# Shaping a nanobody against an AraC family regulator

A cysteine sat in a loop of our target, with an alanine on one side, a histidine and a proline on the other, and aspartates close by. That loop belonged to an AraC family transcriptional regulator from Bacillaceae, and the sequence we will follow may be just one domain of the protein.

The target was: MKLLIQEAANKSLPALKLVGFRVLCRSGEEYVEEIPKAVDQLFVQKSEIPHVVTSNGYYGVFMVDACHPDVDGYWVCMEVGEFGELPEGMEELTIPEQTYATITYQGPHTYIMKAYRELHDWISKKGCERLLNTWHLEKYSAFPSSDKHLDVELYDTIRRGVIDGK

The starting nanobody was: QVQLQESGGGLVQAGGSLRLSCAASGTLSSFGPTGWYRQAPGKERELVASINSRGKTYYADSVKGRFTISRDNAKNTVYLQMNSLKPEDTAVYYCAVREGFFGKYSDENAYWGQGTQVTVSS

Structure prediction before any mutation:
């Protein structure tokens, strides 16, 4: 077992326009199985998406604070410069301009929560506030065929310009 | 890390009431929604009610109007008030809170209590 968790950092991104699939499951075990299928389908259909910004990677997108299973989900998406014709089965998603705490994780999918815990600890130590009621990102820089080994940058959304305990 | 402990289960007559409590050993404000789930014998576990960090609630259709979820941030506790109980409400009730995306990666992105039995007799 090899895993690498890099040092956390702050990053601000402009608003993002995303096109892709929403995956909605009832359990984590179903998500482990269904997300890779959606990624594979995104790869198959990516040439149908107009105005793609970068074609060799994708985003996973979700809200932590969704309390209703029918509005929850994990989105697998490509970034576009502008919205155009929507391929069959895909949806549009706009992410507002946000500030993130980020960390890079390389390793088995079964240990990704170790990276999230380190990121959450870093956020707390910096006196930052996680924003649970907005979009969080996972940035993948390649379309891997393996769902068992991740190479991902995690983006936890934080409140801009506010440091707890100031 | 958070540890969750349910309490308040028991045996009650149909039409009666129970209040379940889910006490957390860690700070819930840095986590996503807290949910109450139930699992009857031979059935899959189902979400009954949830409450997010801003107090927005969700109820399964089978319990709407009878159950109320609430949160006491000072006590770090989530409650499920169950009124007008029916025999079909009989189940083990669990509370859970998620750390990241709900259900994304196995059970490691959620913390679960050990469960409390609710039995509603005819």
């Amino acid at each position: 077992m090899k895993l690498l968790i890099q040092e956390a950092a702050n990053k601000s991104l402009p608003a993002l326009k995303l096109v892709g699939f929403r995956v909605l499951c009832r359990s984590g075990e179903e998500y482990v199985e269904e997300i890779p299928k959606a990624v594979d389908q995104l790869f198959v259909q990516k040439s149908e998406i107009p105005h793609v910004v970068t074609s060799n990677g994708y985003y996973g997108v979700f809200m932590v604070d969704a309390c209703h299973p029918d509005v929850d989900g994990y989105w697998v998406c490509m970034e576009v410069g502008e919205f155009g014709e929507l391929p069959e089965g895909m949806e549009e998603l706009t992410i507002p301009e946000q500030t993130y705490a980020t960390i890079t994780y390389q390793g088995p999918h079964t240990y990704i929560m170790k990276a999230y815990r380190e990121l959450h600890d870093w956020i707390s130590k910096k006196g930052c506030e996680r924003l649970l009621n907005t979009w969080h990102l996972e940035k993948y820089s390649a379309f891997p065929s393996s769902d068992k080994h991740l190479d991902v940058e995690l983006y936890d959304t934080i409140r801009r310009g506010v440091i707890d305990g100031k | 890390q958070v540890q969750l402990q349910e309490s308040g289960g028991g045996l009650v007559q149909a039409g009666g009431s129970l209040r379940l409590s889910c006490a957390a050993s860690g700070t819930l404000s840095s986590f996503g929604p807290t949910g109450w789930y139930r699992q009857a014998p031979g059935k899959e576990r189902e979400l009954v009610a949830s409450i997010n960090s801003r107090g927005k609630t969700y109820y399964a259709d089978s319990v709407k109007g009878r159950f109320t979820i609430s949160r006491d941030n000072a006590k770090n506790t989530v409650y499920l008030q169950m009124n007008s109980l029916k025999p079909e409400d009989t189940a083990v009730y669990y509370c859970a809170v998620r750390e990241g995306f709900f259900g994304k990666y196995s059970d490691e992105n959620a913390y679960w209590g050990q469960g409390t039995q609710v039995t509603v007799s005819s």

A script made each candidate by changing the running best. Every structure here was a computer model, and every effect on binding was a prediction drawn from those models rather than a measurement. Residues were numbered sequentially along each chain, not by an antibody scheme.

## Y58L+Y105R

We begin with Y58L+Y105R, which scored below the starting design. It replaced tyrosines in the binding loops CDR2 and CDR3, but neither design had a reliable placement on the target, so contacts could not explain the result.

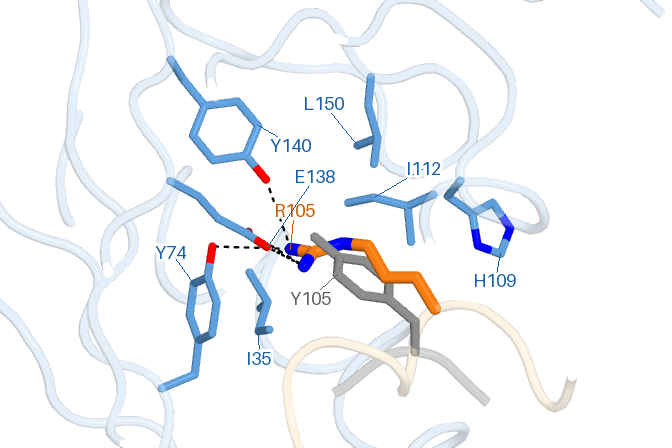
Y105R is shown near target I35, H109, I112 and L150, with the old side chain gray, the new one orange and target residues blue. In every panel, a dashed line is a polar contact in that particular model; the text follows the consensus of the predictions, so the two can differ.

## G32M

G32M came out behind the start in the prediction. A flexible CDR1 glycine acquired a long side chain, and the binding position stayed uncertain.

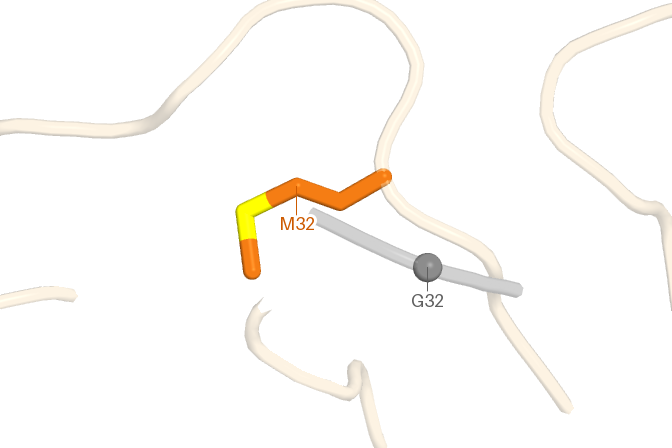
G32M is shown with the old binder laid onto the new pose and no target residue close enough to draw.

## G103S+K104V

G103S+K104V scored about level with the start and was not kept. In this candidate's CDR3, V104 rested against target I35, while S103 grazed target I112 and M113. Those modest contacts brought no clear advantage.

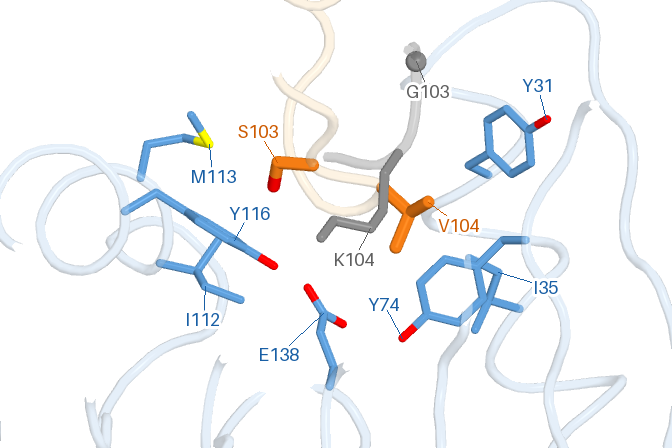
G103S+K104V appears with target residues including I35, I112 and M113.

## N52S+F102I

N52S+F102I left predicted affinity essentially unchanged, so the start remained the running best. Shortening a polar CDR2 residue and exchanging one hydrophobic CDR3 residue for another did not settle where the nanobody sat.

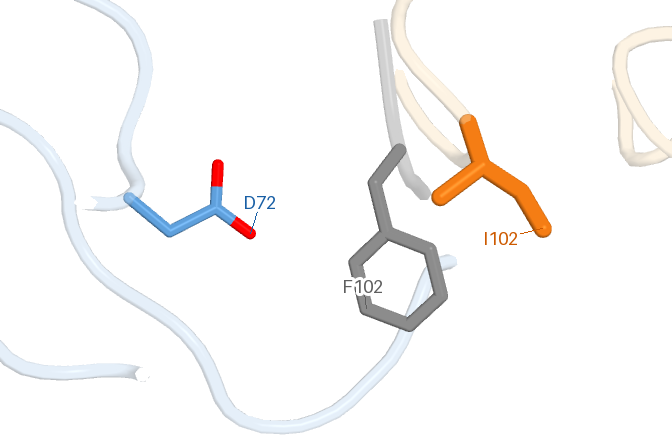
F102I appears with target D72.

## R98S

R98S underperformed the start in silico. It removed a positive charge at the base of CDR3, but without a dependable pose, we cannot point to a lost partner.

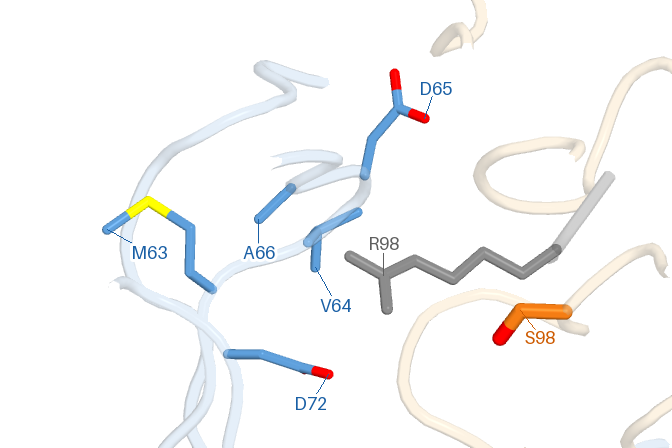
R98S is shown with target M63, V64, D65, A66 and D72.

## Y58L+E99Q

With Y58L+E99Q, predicted affinity decreased. CDR2 lost an aromatic ring and CDR3 a negative charge, and the interface again was too uncertain to interpret.

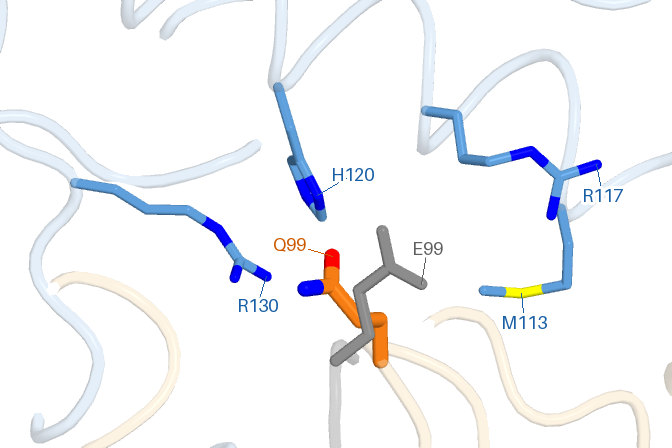
E99Q is shown with target M113, R117, H120 and R130.

## F102E

F102E came out far ahead in the prediction and became the running best. The nanobody now had a defined pose, in which the new CDR3 glutamate lay against target M113 and formed a salt bridge with target R130.

This was a single change, so we can give it the credit. Recall that isoleucine here, alongside N52S, had made little difference. A reasonable inference is that pairing with the arginine located CDR3 in a way that neither hydrophobic side chain could.

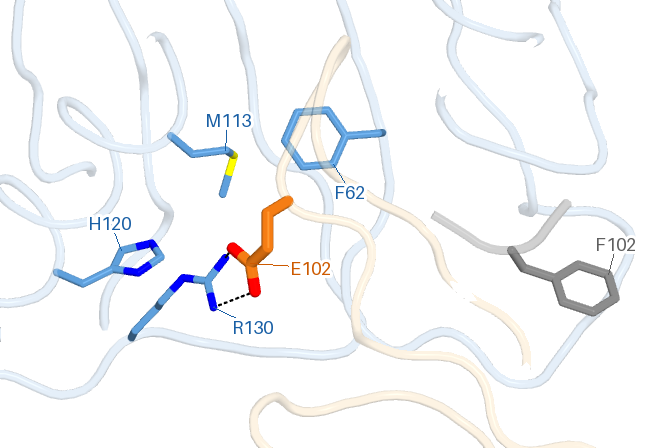
F102E is shown with target F62, M113, H120 and R130, the old binder laid onto the new pose.

## S50T+Y105R

S50T+Y105R scored far below the new running best, and the defined pose was lost. S50 in CDR2 had hydrogen-bonded to the backbone of target C67. Binder Y105 had nestled among target V32, H109, I112 and L150 while bonding to the backbone of D147. Arginine probably suited that largely nonpolar patch poorly, though threonine's extra methyl group may also have mattered.

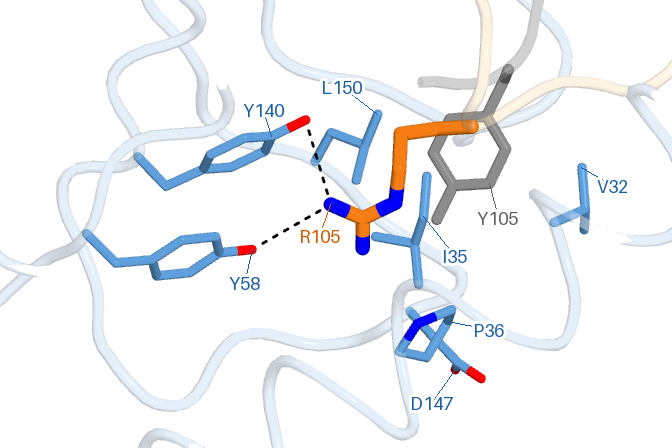
Y105R appears with target residues including V32, I35, D147 and L150.

## P33R+G100L

Predicted affinity increased greatly with P33R+G100L, and both changes joined F102E in the running best. In CDR1, proline had simply leaned on target A66. Arginine hydrogen-bonded to that alanine's backbone, packed against C67, the cysteine we opened with, and made a salt bridge with target D72. Its own backbone also bonded to target D65. Proline lacks a backbone amide hydrogen, so replacing it offered a new donor as well as a charge.

In CDR3, glycine had made no lasting contact, whereas L100 covered target V64 and D65. Elsewhere, binder Y58 lost its packing against C67, and binder E108 no longer sat near the like charge of target D72. Both changes plausibly helped grip this acidic loop, but their shares could not be separated.

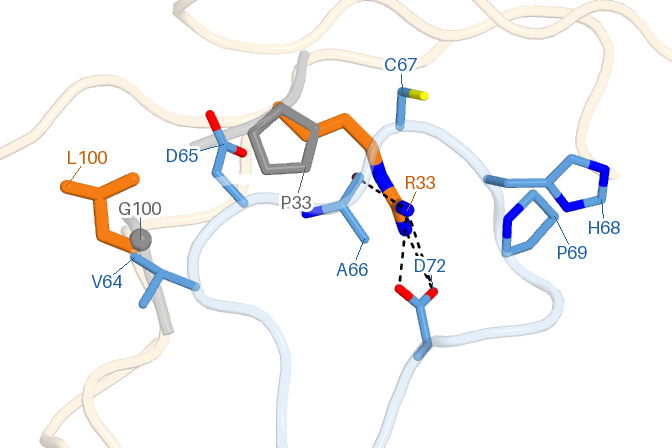
P33R+G100L is shown with target V64 through P69, and D72.

## F101Y+E108K

F101Y+E108K outperformed the running best in silico and was carried forward. Binder F101 had touched target Y31, F62, V64 and Y74. Tyrosine kept only the V64 packing, along with the hydrogen bond between their backbones. Further along CDR3, K108 preserved a backbone pairing with target G28 and added packing against Y31, while binder S106 gained contact with target M113.

Lysine's long side chain may have usefully taken over the contact with Y31. With packing both gained and lost, however, the contacts explained the improvement only in part.

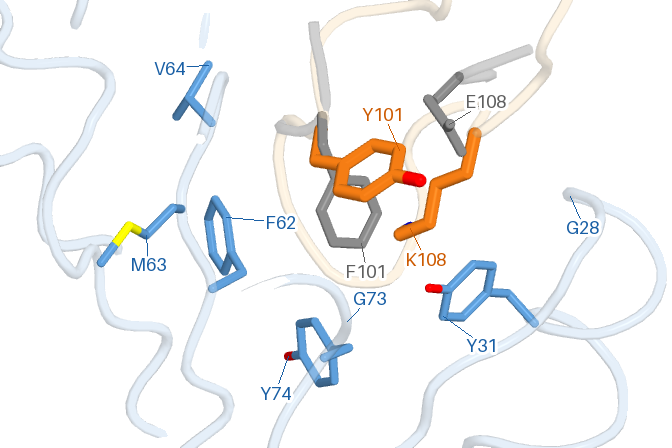
F101Y+E108K appears with target residues including G28, Y31, F62, V64 and Y74.

## E102F+Y105Q

E102F+Y105Q was predicted to destabilize the complex severely. Phenylalanine packed against target V64, H120, R130 and L132 and removed a like-charge encounter with D156, but it gave up the R130 salt bridge. Binder Y105 had contacted target H109, I112, D147 and L150, whereas glutamine only brushed V32.

Binder L100 also lost its packing on V64, Y101 its backbone bond there, and R54 its bond to the backbone of target R130. Two likely anchors had gone at once, so neither change could take all the blame.

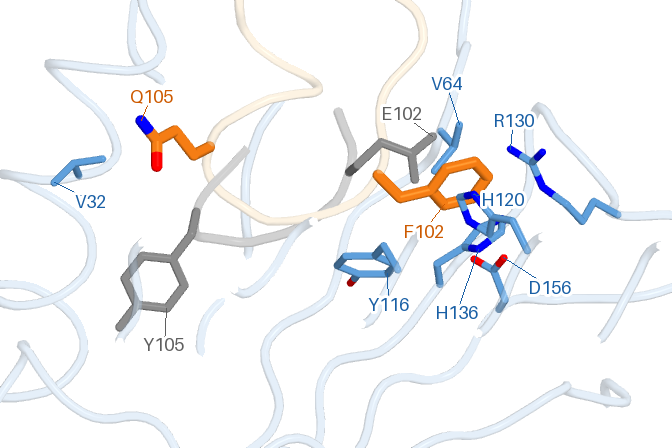
E102F+Y105Q is shown with target residues including V32, V64, H120, R130 and D156.

## G103D

G103D came out far behind in the prediction. The CDR3 glycine had lightly touched target F62, Y74, Y116 and E138. Aspartate lay against target M113 instead, and the pose shifted. Binder K104 gained target F62 and a salt bridge with E138, and Y105 reached target Y31, but L100 and Y101 lost their hold on target V64.

An acid was probably hard to fit beside those rings and a glutamate. Serine had been tolerated alongside K104V in the starting design, so we cannot say that only glycine would do.

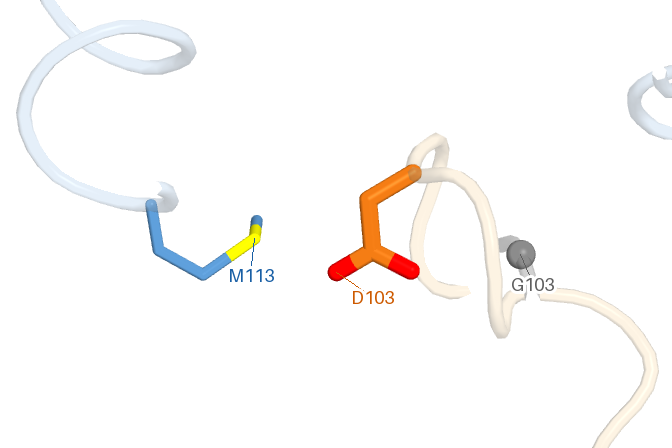
G103D is shown with target M113, the old binder laid onto the new pose.

## R33Y+R98Y

With R33Y+R98Y, predicted affinity decreased sharply. Each binder arginine had made a salt bridge with target D72 and a hydrogen bond to the backbone of A66. Y33 kept the backbone bond to target D65 and rested on A66 and C67, while Y98 found no consistent partner.

Other contacts were reshuffled: binder K56 bonded to target N133, for instance, and Y101 traded packing on target V64 for F62 and Y74. The likeliest cost was leaving D72 without either positive partner.

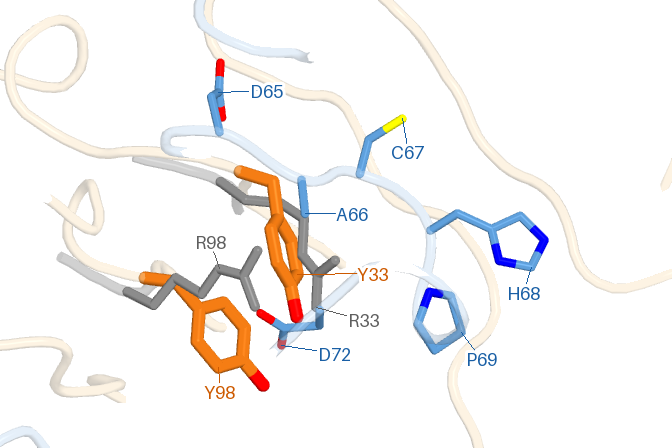
R33Y+R98Y appears with target D65 through P69, and D72.

## S50H+N109L

S50H+N109L scored far below the running best. Histidine kept serine's bond to the backbone of target C67 and added packing there. In CDR3, leucine lost only asparagine's faint contact with target G28. Binder L100 gained target L132, and Y101 stopped packing against V64. These small differences did not readily explain so large a drop.

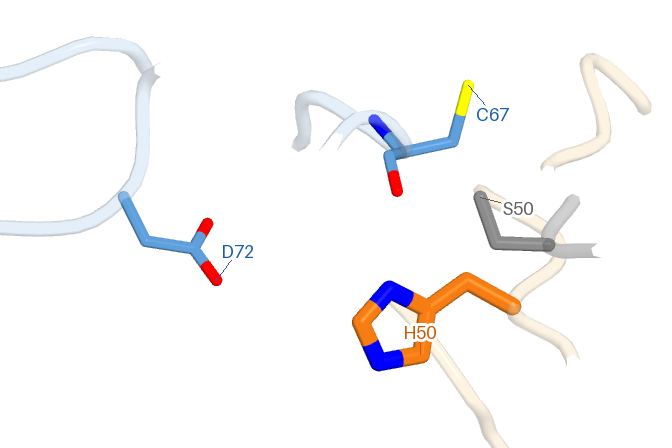
S50H is shown with target C67 and D72.

## E102Q+G103L

E102Q+G103L underperformed by a wide margin in silico. Glutamine, similar to glutamate in size but neutral, lost the salt bridge to target R130 and made no stable contact. L103 merely skimmed target F62. Binder K104 gained a hydrogen bond to target Y140, but R54 lost its bond to R130, L100 its packing on V64, and Y101 its backbone bond there. Lost charge, added bulk or both could have displaced CDR3.

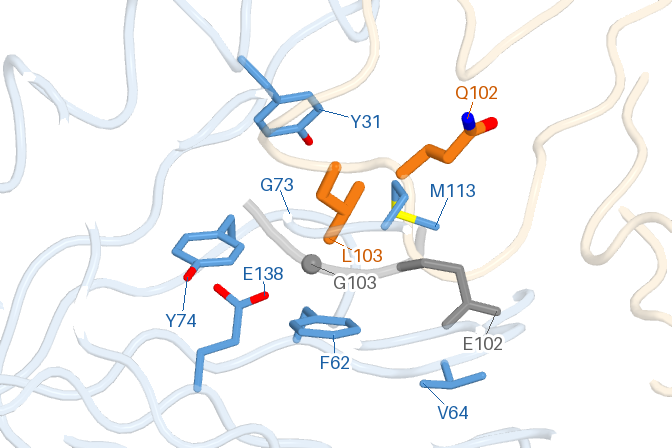
E102Q+G103L appears with target residues including F62, V64, Y74, M113 and E138.

## G32S+E102Y

G32S+E102Y was predicted to destabilize the complex greatly. Serine pressed against target D65, which glycine had only grazed, but its binder neighbour R33 lost the backbone bond to that aspartate. Y102 packed against target M113, H120 and R130 and bonded through its backbone to Y116, while binder Y101 shifted its packing from target V64 to F62 and Y74. Once again, aromatic contact apparently failed to replace the R130 salt bridge, although serine may have shared the cost.

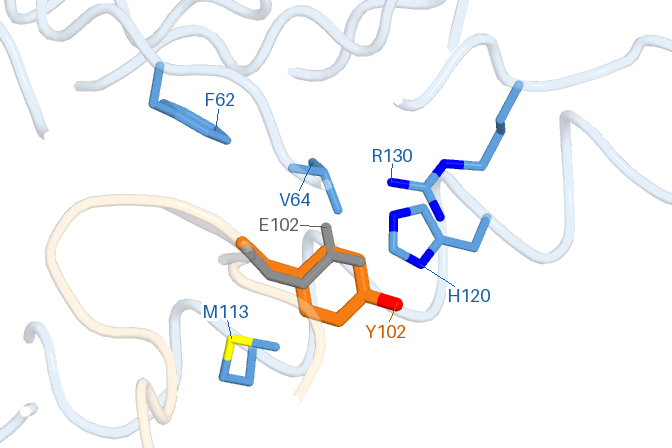
E102Y is shown with target F62, V64, M113, H120 and R130.

## P33R+G100L+F101Y+F102E+E108K

The best design overall carried these five changes. It scored far above the start and had a confidently modelled interface.

Its sequence was: QVQLQESGGGLVQAGGSLRLSCAASGTLSSFGRTGWYRQAPGKERELVASINSRGKTYYADSVKGRFTISRDNAKNTVYLQMNSLKPEDTAVYYCAVRELYEGKYSDKNAYWGQGTQVTVSS

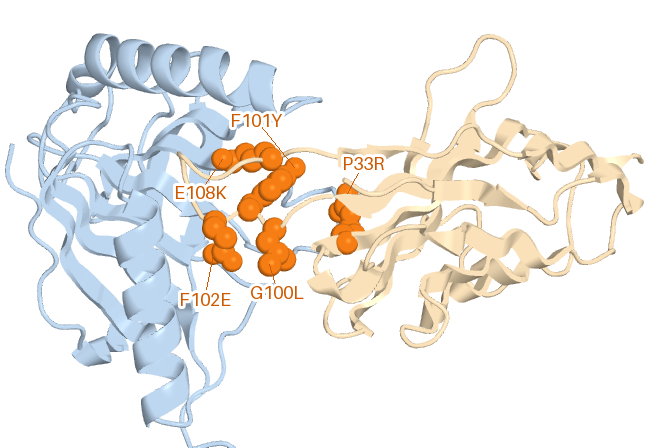
The whole final complex is shown with the target pale blue, the binder pale orange and the side chains that differ from the start as orange spheres.

So what did this target want from a binder? The predictions favored well-placed charges. The clearest was glutamate at binder position 102, facing target R130, the only improvement traced to a single change. They also favored arginines at 33 and 98, facing target D72 and the backbone of A66.

Around those charges, the favored design had a hydrophobic leucine at 100 and a backbone pairing at 101, both on target V64. It set tyrosine at 105 against target H109, I112 and L150, and lysine at 108 against Y31. In CDR2, a small serine at 50 bonded to the backbone of target C67, and tyrosine at 58 lay along C67, H68 and P69.

The predictions argued against aspartate at 103 and, on the less certain evidence of paired changes, against neutralizing the salt bridges, replacing the ring at 105, or adding bulk at 50 or 103. New contacts elsewhere repeatedly failed to rescue candidates that gave up a charge pair or loosened their modelled hold on target V64.